# A nanobody against Mini-ribonuclease 3

The target is Mini-ribonuclease 3 from Oscillospiraceae: MLEEIRKSFAGRFLKPSQYSALTLAYIGDCVYELYVRSYLIRQTDYKVNMLHKKATKFVCAKAQAEFYHKIEGMLTEEESAVFHRGRNTKSQPPKNANVSDYRIATGVEALIGYLYLKQEDSRLSQLMEYLFV

The starting nanobody, numbered sequentially rather than by an antibody scheme: QVQLQESGGGLVQAGGSLRLSCAASGNIDLIIAMGWYRQAPGKEREFVAAINTGGLTVYADSVKGRFTISRDNAKNTVYLQMNSLKPEDTAVYYCASGPVTYWGQGTQVTVSS

Modelled complex:
């Protein structure tokens, strides 16, 4: 499925390294949420209002920061560099957000977006497992 | 549903070793990454270690170099080898898996000085 989506937009594609960190985070936010939602519908028989409530627990900045702290030691130099580009982006956190968690979440989304655009689907799936443990 | 059963806890002197086991049963197809958490009296439950389906491992900084997580897929069992135990490692150890977080009943580890 993800391969066919990427194929549908072929020919107008920068190299993944050429995208800004915010652009990587933009697509990475969607990819990250797709993994969460796909996992929940495979693992549960919840009605949609409960699926949404459960998904919110995994997609919030705090959950993304906790996820990063689990996986940071296994990142390659290349992956760590992309994460830090996203974390170091100047952006305004939401009102009442923990600033550190928000910045880490942006770094996570940039990393996920990068791996998605690089077509590293196996690596991406292996990392995402730690969100669910 | 998935059931997780921990074993291997006990009393050990500081500097000693223990090996915890977590056997998974039920809907095994639901299991991906598996891990260990621990909770000392009066403290929050904290992450210890996890292993994914590809065998990649992660550890909390407090246990790195002393603890080793491993997995036997044929037995649907994960192990935590705990070496060089310290009194600070005293806790109930819980096995965990899944997005809704399946938990075992816990196994007590007590490290005497």

No experiment stands behind these structures or binding outcomes; all are computed predictions.

## The loops around target Glu129 and Phe132

True or false: mutating binder asparagine 52 to aspartate and threonine 57 to valine would cost predicted binding? In the starting design, our first template, Asn52 hydrogen-bonds to the target's Gln126 backbone and lies against Glu129 and Tyr130, while Thr57 grazes Met74 and Tyr130.

True: the predicted loss is large, and no reliable pose emerges. Aspartate may be repelled by the target's Glu129, though this trial cannot separate the mutations.

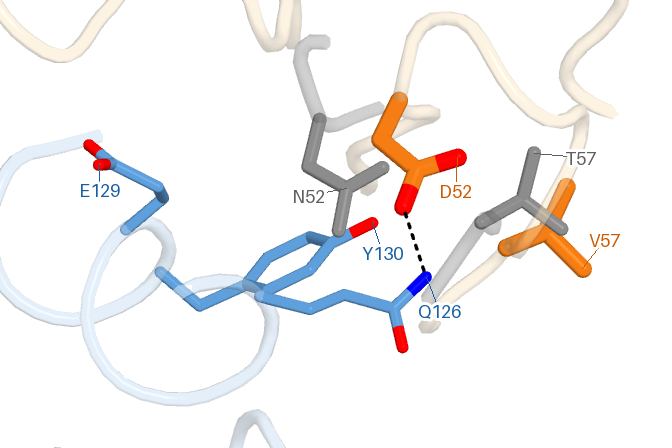
Asparagine 52 to aspartate and threonine 57 to valine near target Gln126, Glu129 and Tyr130, with old side chains gray, new ones orange and target residues blue. Each close-up shows one of several predicted models, with close polar atoms joined by dashes; the text goes by what most predictions agree on, which may be fewer bonds.

Does alanine 33 to valine help or hurt? Ala33, in CDR1, rests against the target's Glu129 and Val133, and its backbone hydrogen-bonds to Glu129.

It hurts predicted binding badly, leaving no dependable pose. The site probably lacks room for a branched side chain.

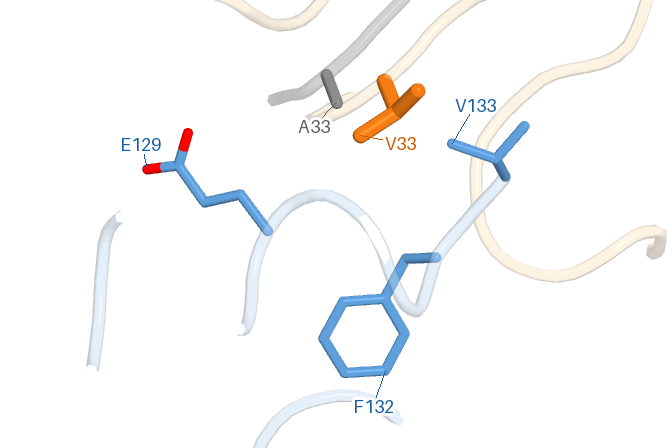
Alanine 33 to valine beside target Glu129, Phe132 and Val133.

Would isoleucine 51 to methionine with glycine 98 to lysine count as affinity-maturing? Ile51 only brushes the target's Tyr130, while Gly98, in CDR3, forms a backbone-to-backbone hydrogen bond with Phe132.

No, predicted affinity erodes sharply, and the binder cannot be placed with confidence. Backbones this close may leave little space for lysine, although methionine could also contribute.

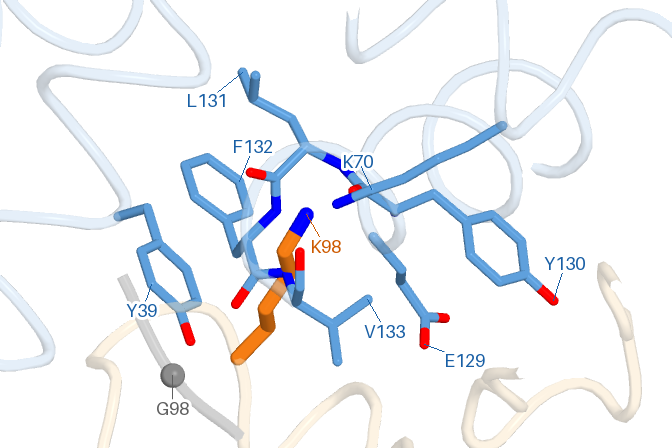
Glycine 98 to lysine, laid onto the template's pose, near target Tyr39, Phe132 and Val133.

True or false: isoleucine 51 to tyrosine, threonine 57 to valine and glycine 98 to proline would together weaken modelled binding? Ile51 and Thr57 skim the target's Tyr130, and Gly98 bonds to the Phe132 backbone.

True, modelled binding falls, and the pose is uncertain. Proline restricts the backbone and lacks an amide hydrogen, so it is a plausible but unproven cause.

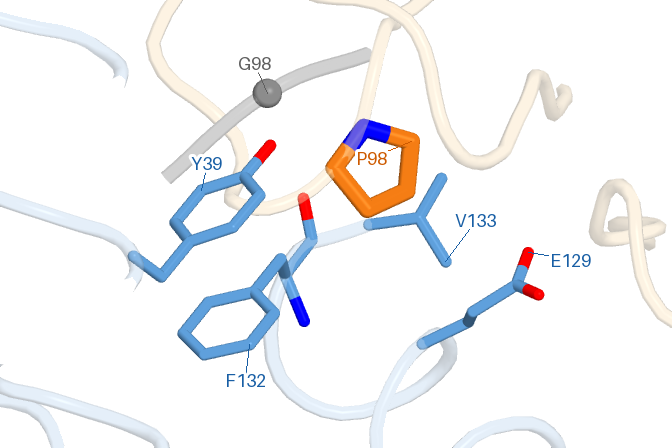
Glycine 98 to proline, laid onto the template's pose, near target Tyr39, Glu129 and Phe132.

Do alanine 33 to arginine, asparagine 52 to aspartate and leucine 56 to tyrosine help or hurt? Ala33 and Asn52 both meet the target's Glu129; Leu56 lies on Met74 and bonds through its backbone to Tyr130.

They hurt predicted binding severely, with no trustworthy pose. Arginine could in principle pair with Glu129, but is probably too large where even valine fares poorly. The other mutations may share the blame.

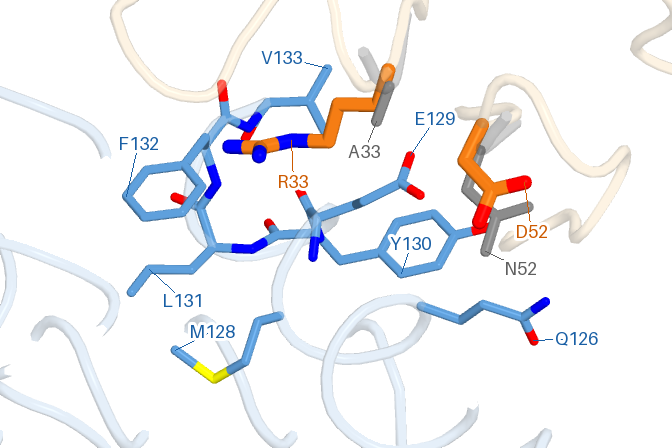
Alanine 33 to arginine and asparagine 52 to aspartate, laid onto the template's pose, near target Gln126, Glu129 and Val133.

## CDR2 and the target's Tyr130 surface

Would leucine 56 to glutamine alone be considered affinity-maturing? Leu56 contacts the target's Met74 and has a backbone hydrogen bond to Tyr130.

Yes, predicted affinity improves, and this becomes the template. Gln56 keeps the same contacts, while binder Ala33 loses its bond to target Glu129, so the contacts do not explain the gain. Perhaps a polar tip suits a partly exposed site.

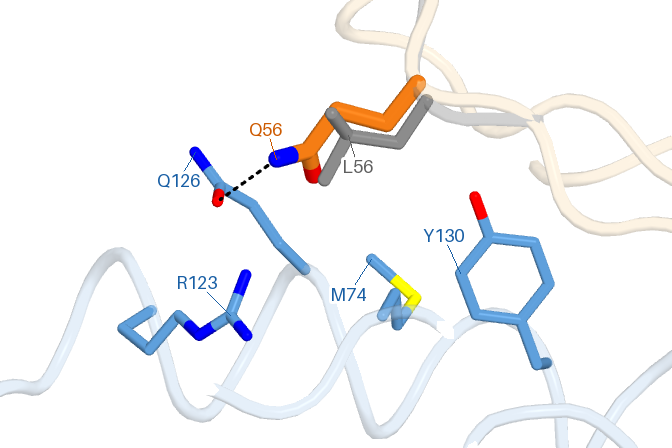
Leucine 56 to glutamine among target Met74, Arg123, Gln126 and Tyr130.

True or false: threonine 53 to serine with threonine 57 to proline would cost predicted binding? Thr53 presses against the target's Glu129, bonding to it through backbone and side chain; Thr57 grazes Tyr130.

False, predicted binding rises, and both mutations enter the template. Ser53 gives up the packing but keeps the hydrogen bonds, and Pro57 remains peripheral. Proline might steady the loop, though neither mutation is isolated here.

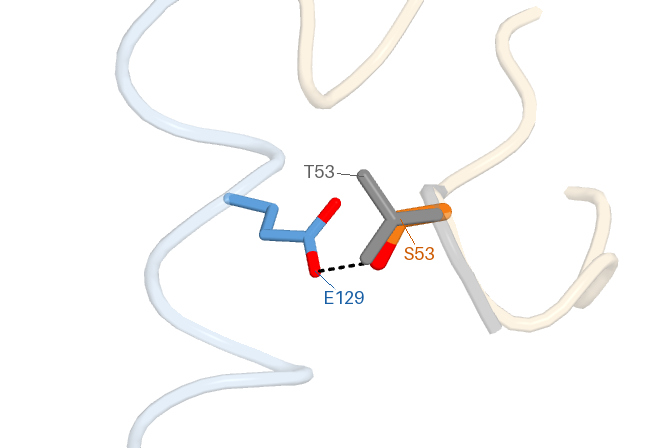
Threonine 53 to serine beside target Glu129.

Do leucine 30 to methionine, asparagine 52 to serine and proline 57 to threonine help or hurt? Leu30 leans on the target's Gln43, Asn52 contacts Glu129 and hydrogen-bonds to Tyr130, and Pro57 brushes Tyr130.

They hurt predicted binding. Met30 adds a backbone bond to target Gln43, and binder Gln56 gains a bond to Gln126, but Ser52 retains only packing against Tyr130. Binder Tyr37 and Val58 also lose their hold on target Lys70. Serine may be too short to replace asparagine, and removing proline could matter too.

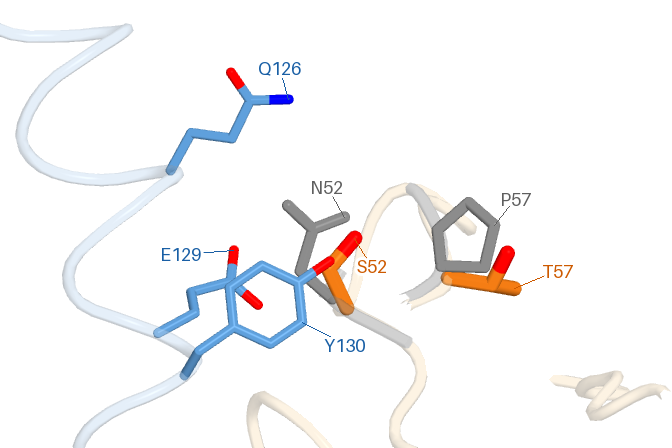
Asparagine 52 to serine and proline 57 to threonine near target Gln126, Glu129 and Tyr130.

## The rim and core of the interface

Would isoleucine 32 to leucine, glycine 54 to valine and valine 100 to leucine mature affinity? Ile32 sits against the target's Tyr39 and Glu129, Gly54 has no consistent partner, and Val100 skims Thr44 and Tyr46.

Yes, predicted affinity rises, and all three join the template. Leu32 keeps the same partners, Val54 reaches target Gln126, and Leu100 grazes Lys54 and Phe58. Binder Ala33 and Gly98 regain their backbone bonds to Glu129 and Phe132. Added packing and better seating may explain the gain, but the credit belongs to the set.

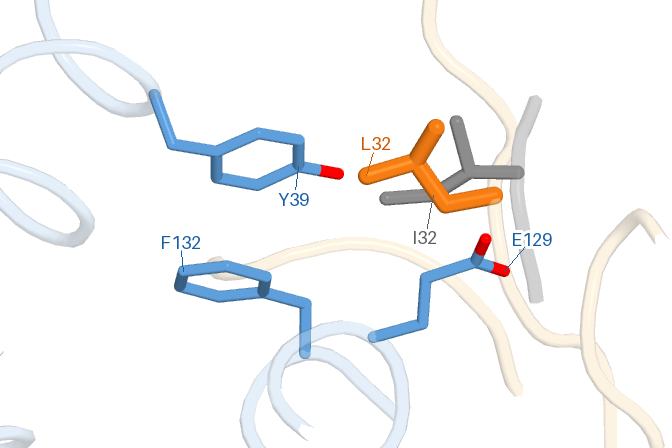
Isoleucine 32 to leucine near target Tyr39, Glu129 and Phe132.

True or false: alanine 33 to valine would weaken predicted binding in this template? Ala33 nestles against the target's Glu129 and Val133, with a backbone bond to Glu129.

True, the predicted loss is large. Val33 adds contact with target Tyr130 but loses the backbone bond, and binder Asp29 and Leu30 lose theirs to Arg42 and Gln43. The extra bulk seems to lever CDR1 away.

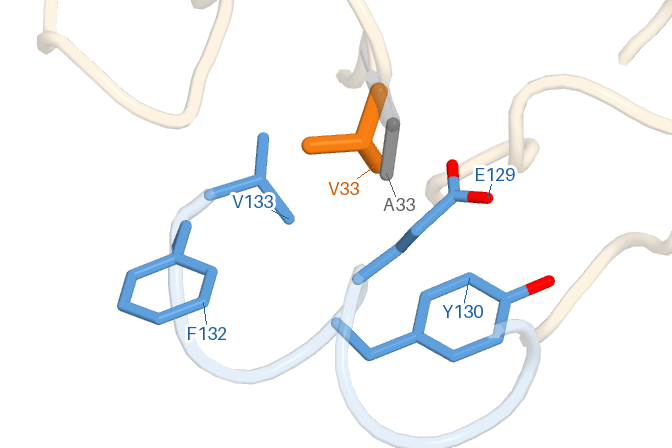
Alanine 33 to valine among target Glu129, Tyr130, Phe132 and Val133.

Do serine 53 to glycine and glycine 98 to alanine help or hurt? Ser53 holds the target's Glu129 by hydroxyl and backbone, and Gly98 bonds to the Phe132 backbone.

They hurt predicted binding greatly. Both positions keep their backbone bonds, but the hydroxyl bond disappears, as do the bonds from binder Leu30 and Ala33 to target Gln43 and Glu129. The missing hydroxyl, the added methyl or both may be responsible.

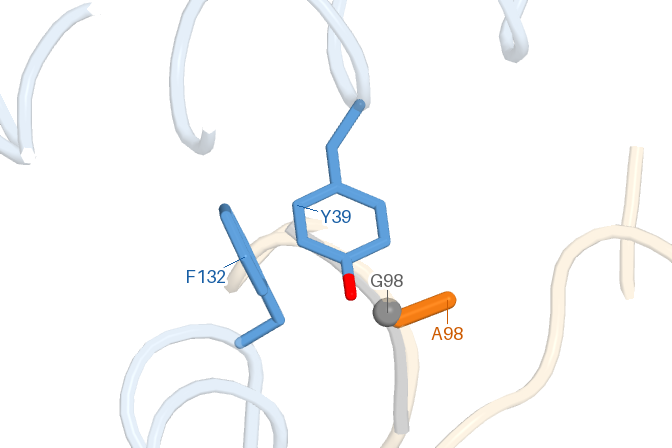
Glycine 98 to alanine near target Tyr39 and Phe132.

Would alanine 50 to valine, serine 53 to isoleucine and proline 99 to tyrosine be affinity-maturing? Ala50 meets the target's Tyr130 and Val133, Ser53 bonds to Glu129, and Pro99 fits against Tyr39, Gln43 and Phe58.

No, predicted affinity drops steeply, without a credible pose. Every mutation adds bulk at an existing contact, and isoleucine also removes the hydroxyl, so several causes are plausible.

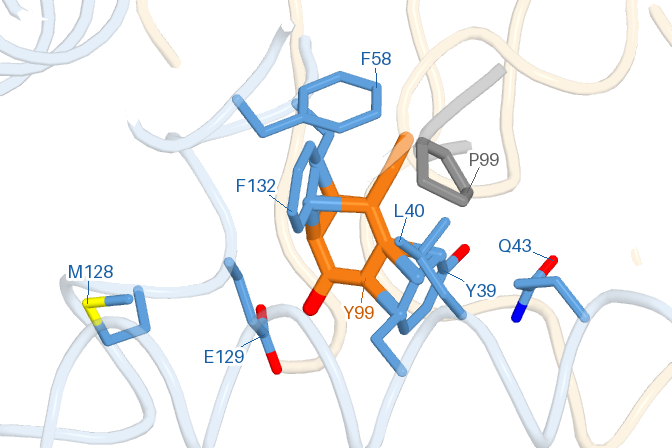
Proline 99 to tyrosine near target Tyr39, Leu40, Gln43 and Phe58.

True or false: isoleucine 51 to glutamine, asparagine 52 to tyrosine and serine 53 to aspartate would cost modelled binding? Ile51 brushes the target's Tyr130, Asn52 bonds to Gln126 and Tyr130, and Ser53 bonds to Glu129.

True, the modelled loss is large, and no pose is convincing. Tyrosine may crowd the asparagine's site, while aspartate would bring negative charge up to target Glu129.

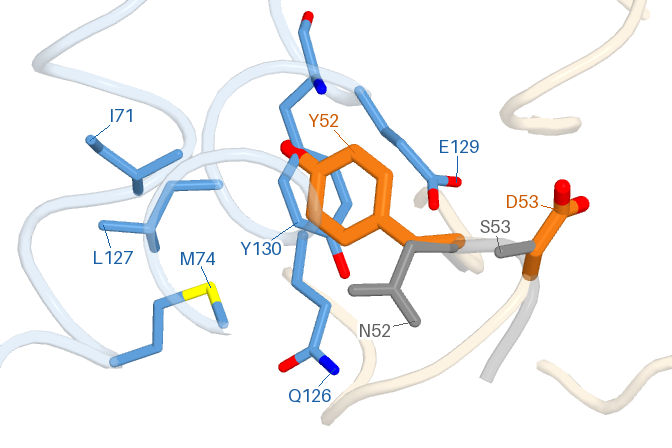
Asparagine 52 to tyrosine and serine 53 to aspartate, laid onto the template's pose, near target Gln126, Glu129 and Tyr130.

## CDR3 and the neighbouring loops

Does alanine 96 to lysine help or hurt? Ala96, at the base of CDR3, makes only glancing contact with the target's Val133.

Neither: predicted binding is about level, and the template stays. Lys96 settles against target Val133 and binder Leu100 reaches Gln43, but binder Leu30 and Gly98 lose backbone bonds. These changes may roughly cancel.

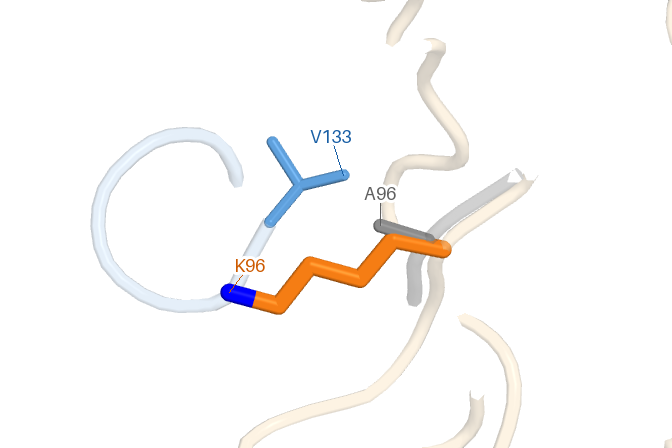
Alanine 96 to lysine beside target Val133.

Would leucine 32 to arginine with glycine 98 to leucine mature affinity? Leu32 lies against the target's Tyr39 and Glu129, and Gly98 bonds to the Phe132 backbone.

No, predicted affinity erodes heavily. The binder shifts: Arg32 keeps only target Glu129, and Leu98 trades the Phe132 bond for contact with Val133. Binder Asp29 and Leu30 lose their backbone bonds, which new contacts elsewhere apparently cannot offset. Either larger residue could be displacing the loops.

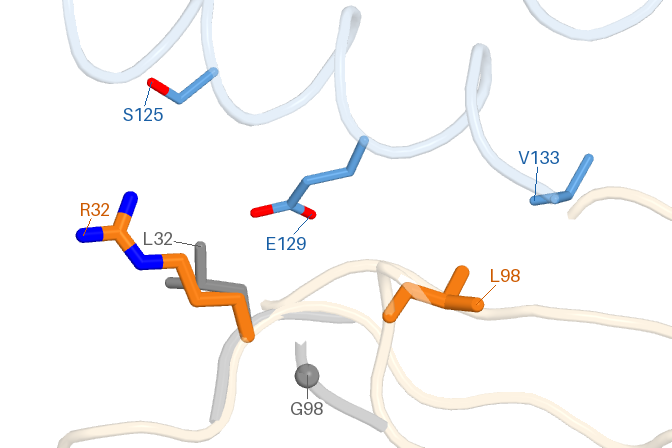
Leucine 32 to arginine and glycine 98 to leucine, with the old binder laid onto the new pose, near target Ser125, Glu129 and Val133.

True or false: serine 53 to threonine would cost predicted binding? Ser53 grips the target's Glu129 through its backbone and hydroxyl.

False, predicted binding is retained, and the template keeps serine. Thr53 preserves the bonds and adds packing against Glu129. The shared hydroxyl seems to be what matters, which suggests that Pro57 supplied the earlier gain when the two positions changed together.

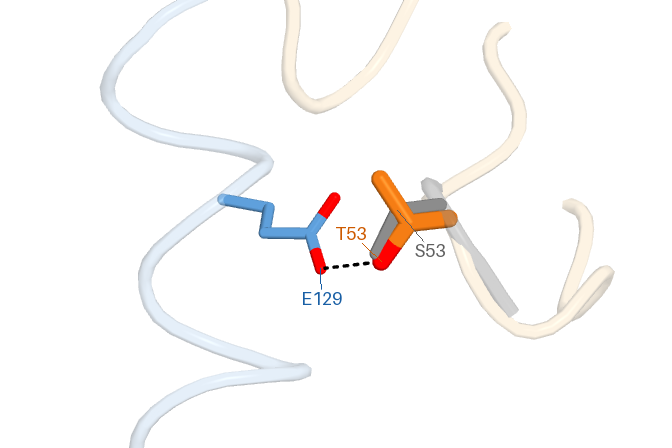
Serine 53 to threonine beside target Glu129.

Do serine 53 to glycine, valine 58 to phenylalanine and leucine 100 to isoleucine help or hurt? Ser53 bonds to the target's Glu129, Val58 sits among Lys70, Met74 and Tyr130, and Leu100 skims Lys54 and Phe58.

They hurt predicted binding badly, and the pose is unresolved. Loss of the hydroxyl and crowding by the new ring are both plausible reasons.

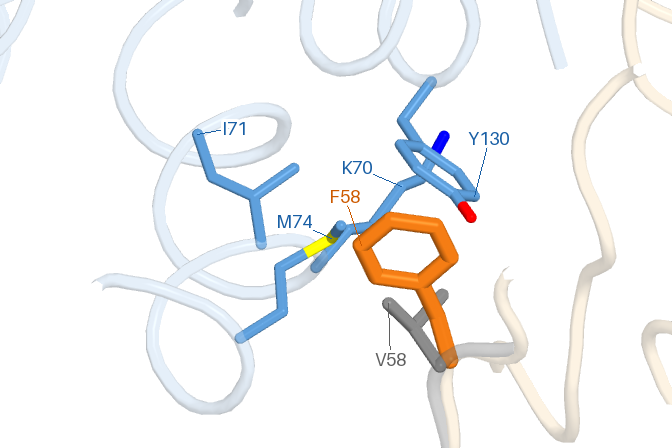
Valine 58 to phenylalanine, laid onto the template's pose, among target Lys70, Ile71, Met74 and Tyr130.

Would leucine 32 to phenylalanine, valine 58 to tryptophan and proline 99 to serine be affinity-maturing? Leu32 and Pro99 both touch the target's Tyr39, while Val58 contacts Lys70, Met74 and Tyr130.

No, predicted affinity falls far, with no reliable placement. The aromatic rings may overfill their sites, and serine may loosen CDR3; the effects cannot be separated.

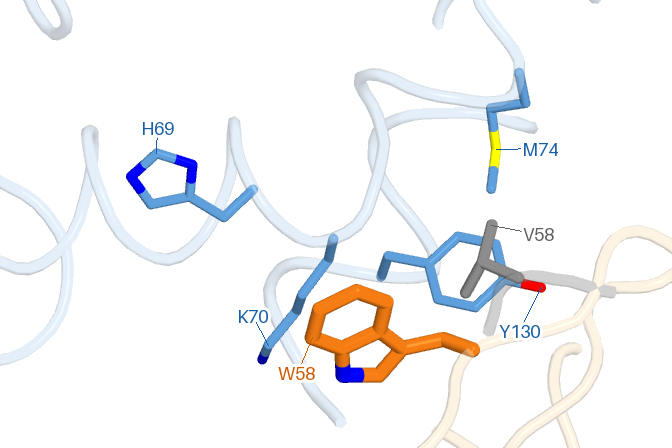
Valine 58 to tryptophan near target His69, Lys70, Met74 and Tyr130.

## What the target wants

The best design carries Leu32, Ser53, Val54, Gln56, Pro57 and Leu100. It is predicted to bind far better than the start, with a confidently modelled interface.

Its sequence is: QVQLQESGGGLVQAGGSLRLSCAASGNIDLILAMGWYRQAPGKEREFVAAINSVGQPVYADSVKGRFTISRDNAKNTVYLQMNSLKPEDTAVYYCASGPLTYWGQGTQVTVSS

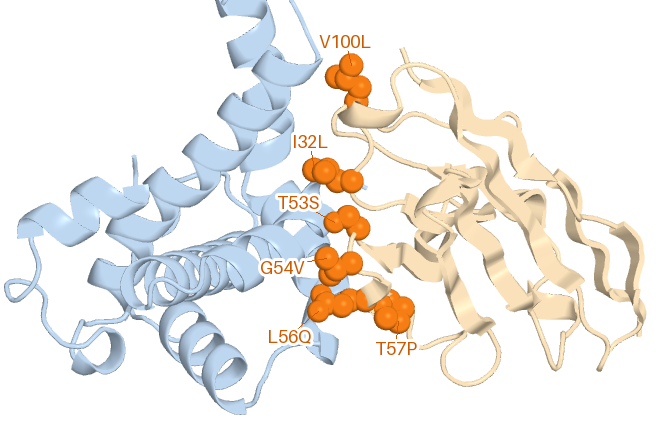
The final complex, with the target pale blue, the binder pale orange and side chains that differ from the start as orange spheres.

The predictions favor a close fit around the target's Glu129 and Tyr130. On the binder, that means alanine at 33, asparagine at 52 and a small hydroxyl side chain, serine or threonine, at 53. Glutamine is preferred to leucine at 56, and proline probably helps at 57. Leu32, Val54 and Leu100 are favored as a group.

Compact binder residues complete the modelled interface: Ala50 and Val58 against target Tyr130, Gly98 at the Phe132 backbone, and Pro99 against Tyr39, Gln43 and Phe58. Binder Asp29 and Leu30 add backbone bonds to target Arg42 and Gln43, while framework Tyr37 and Phe47 hold Lys70.

The predictions argue most directly against enlarging binder Ala33. On evidence from combined mutations, they also discourage replacing Gly98, putting aromatic rings at 58, removing the hydroxyl at 53, or placing acidic side chains at 52 or 53, beside the target's Glu129.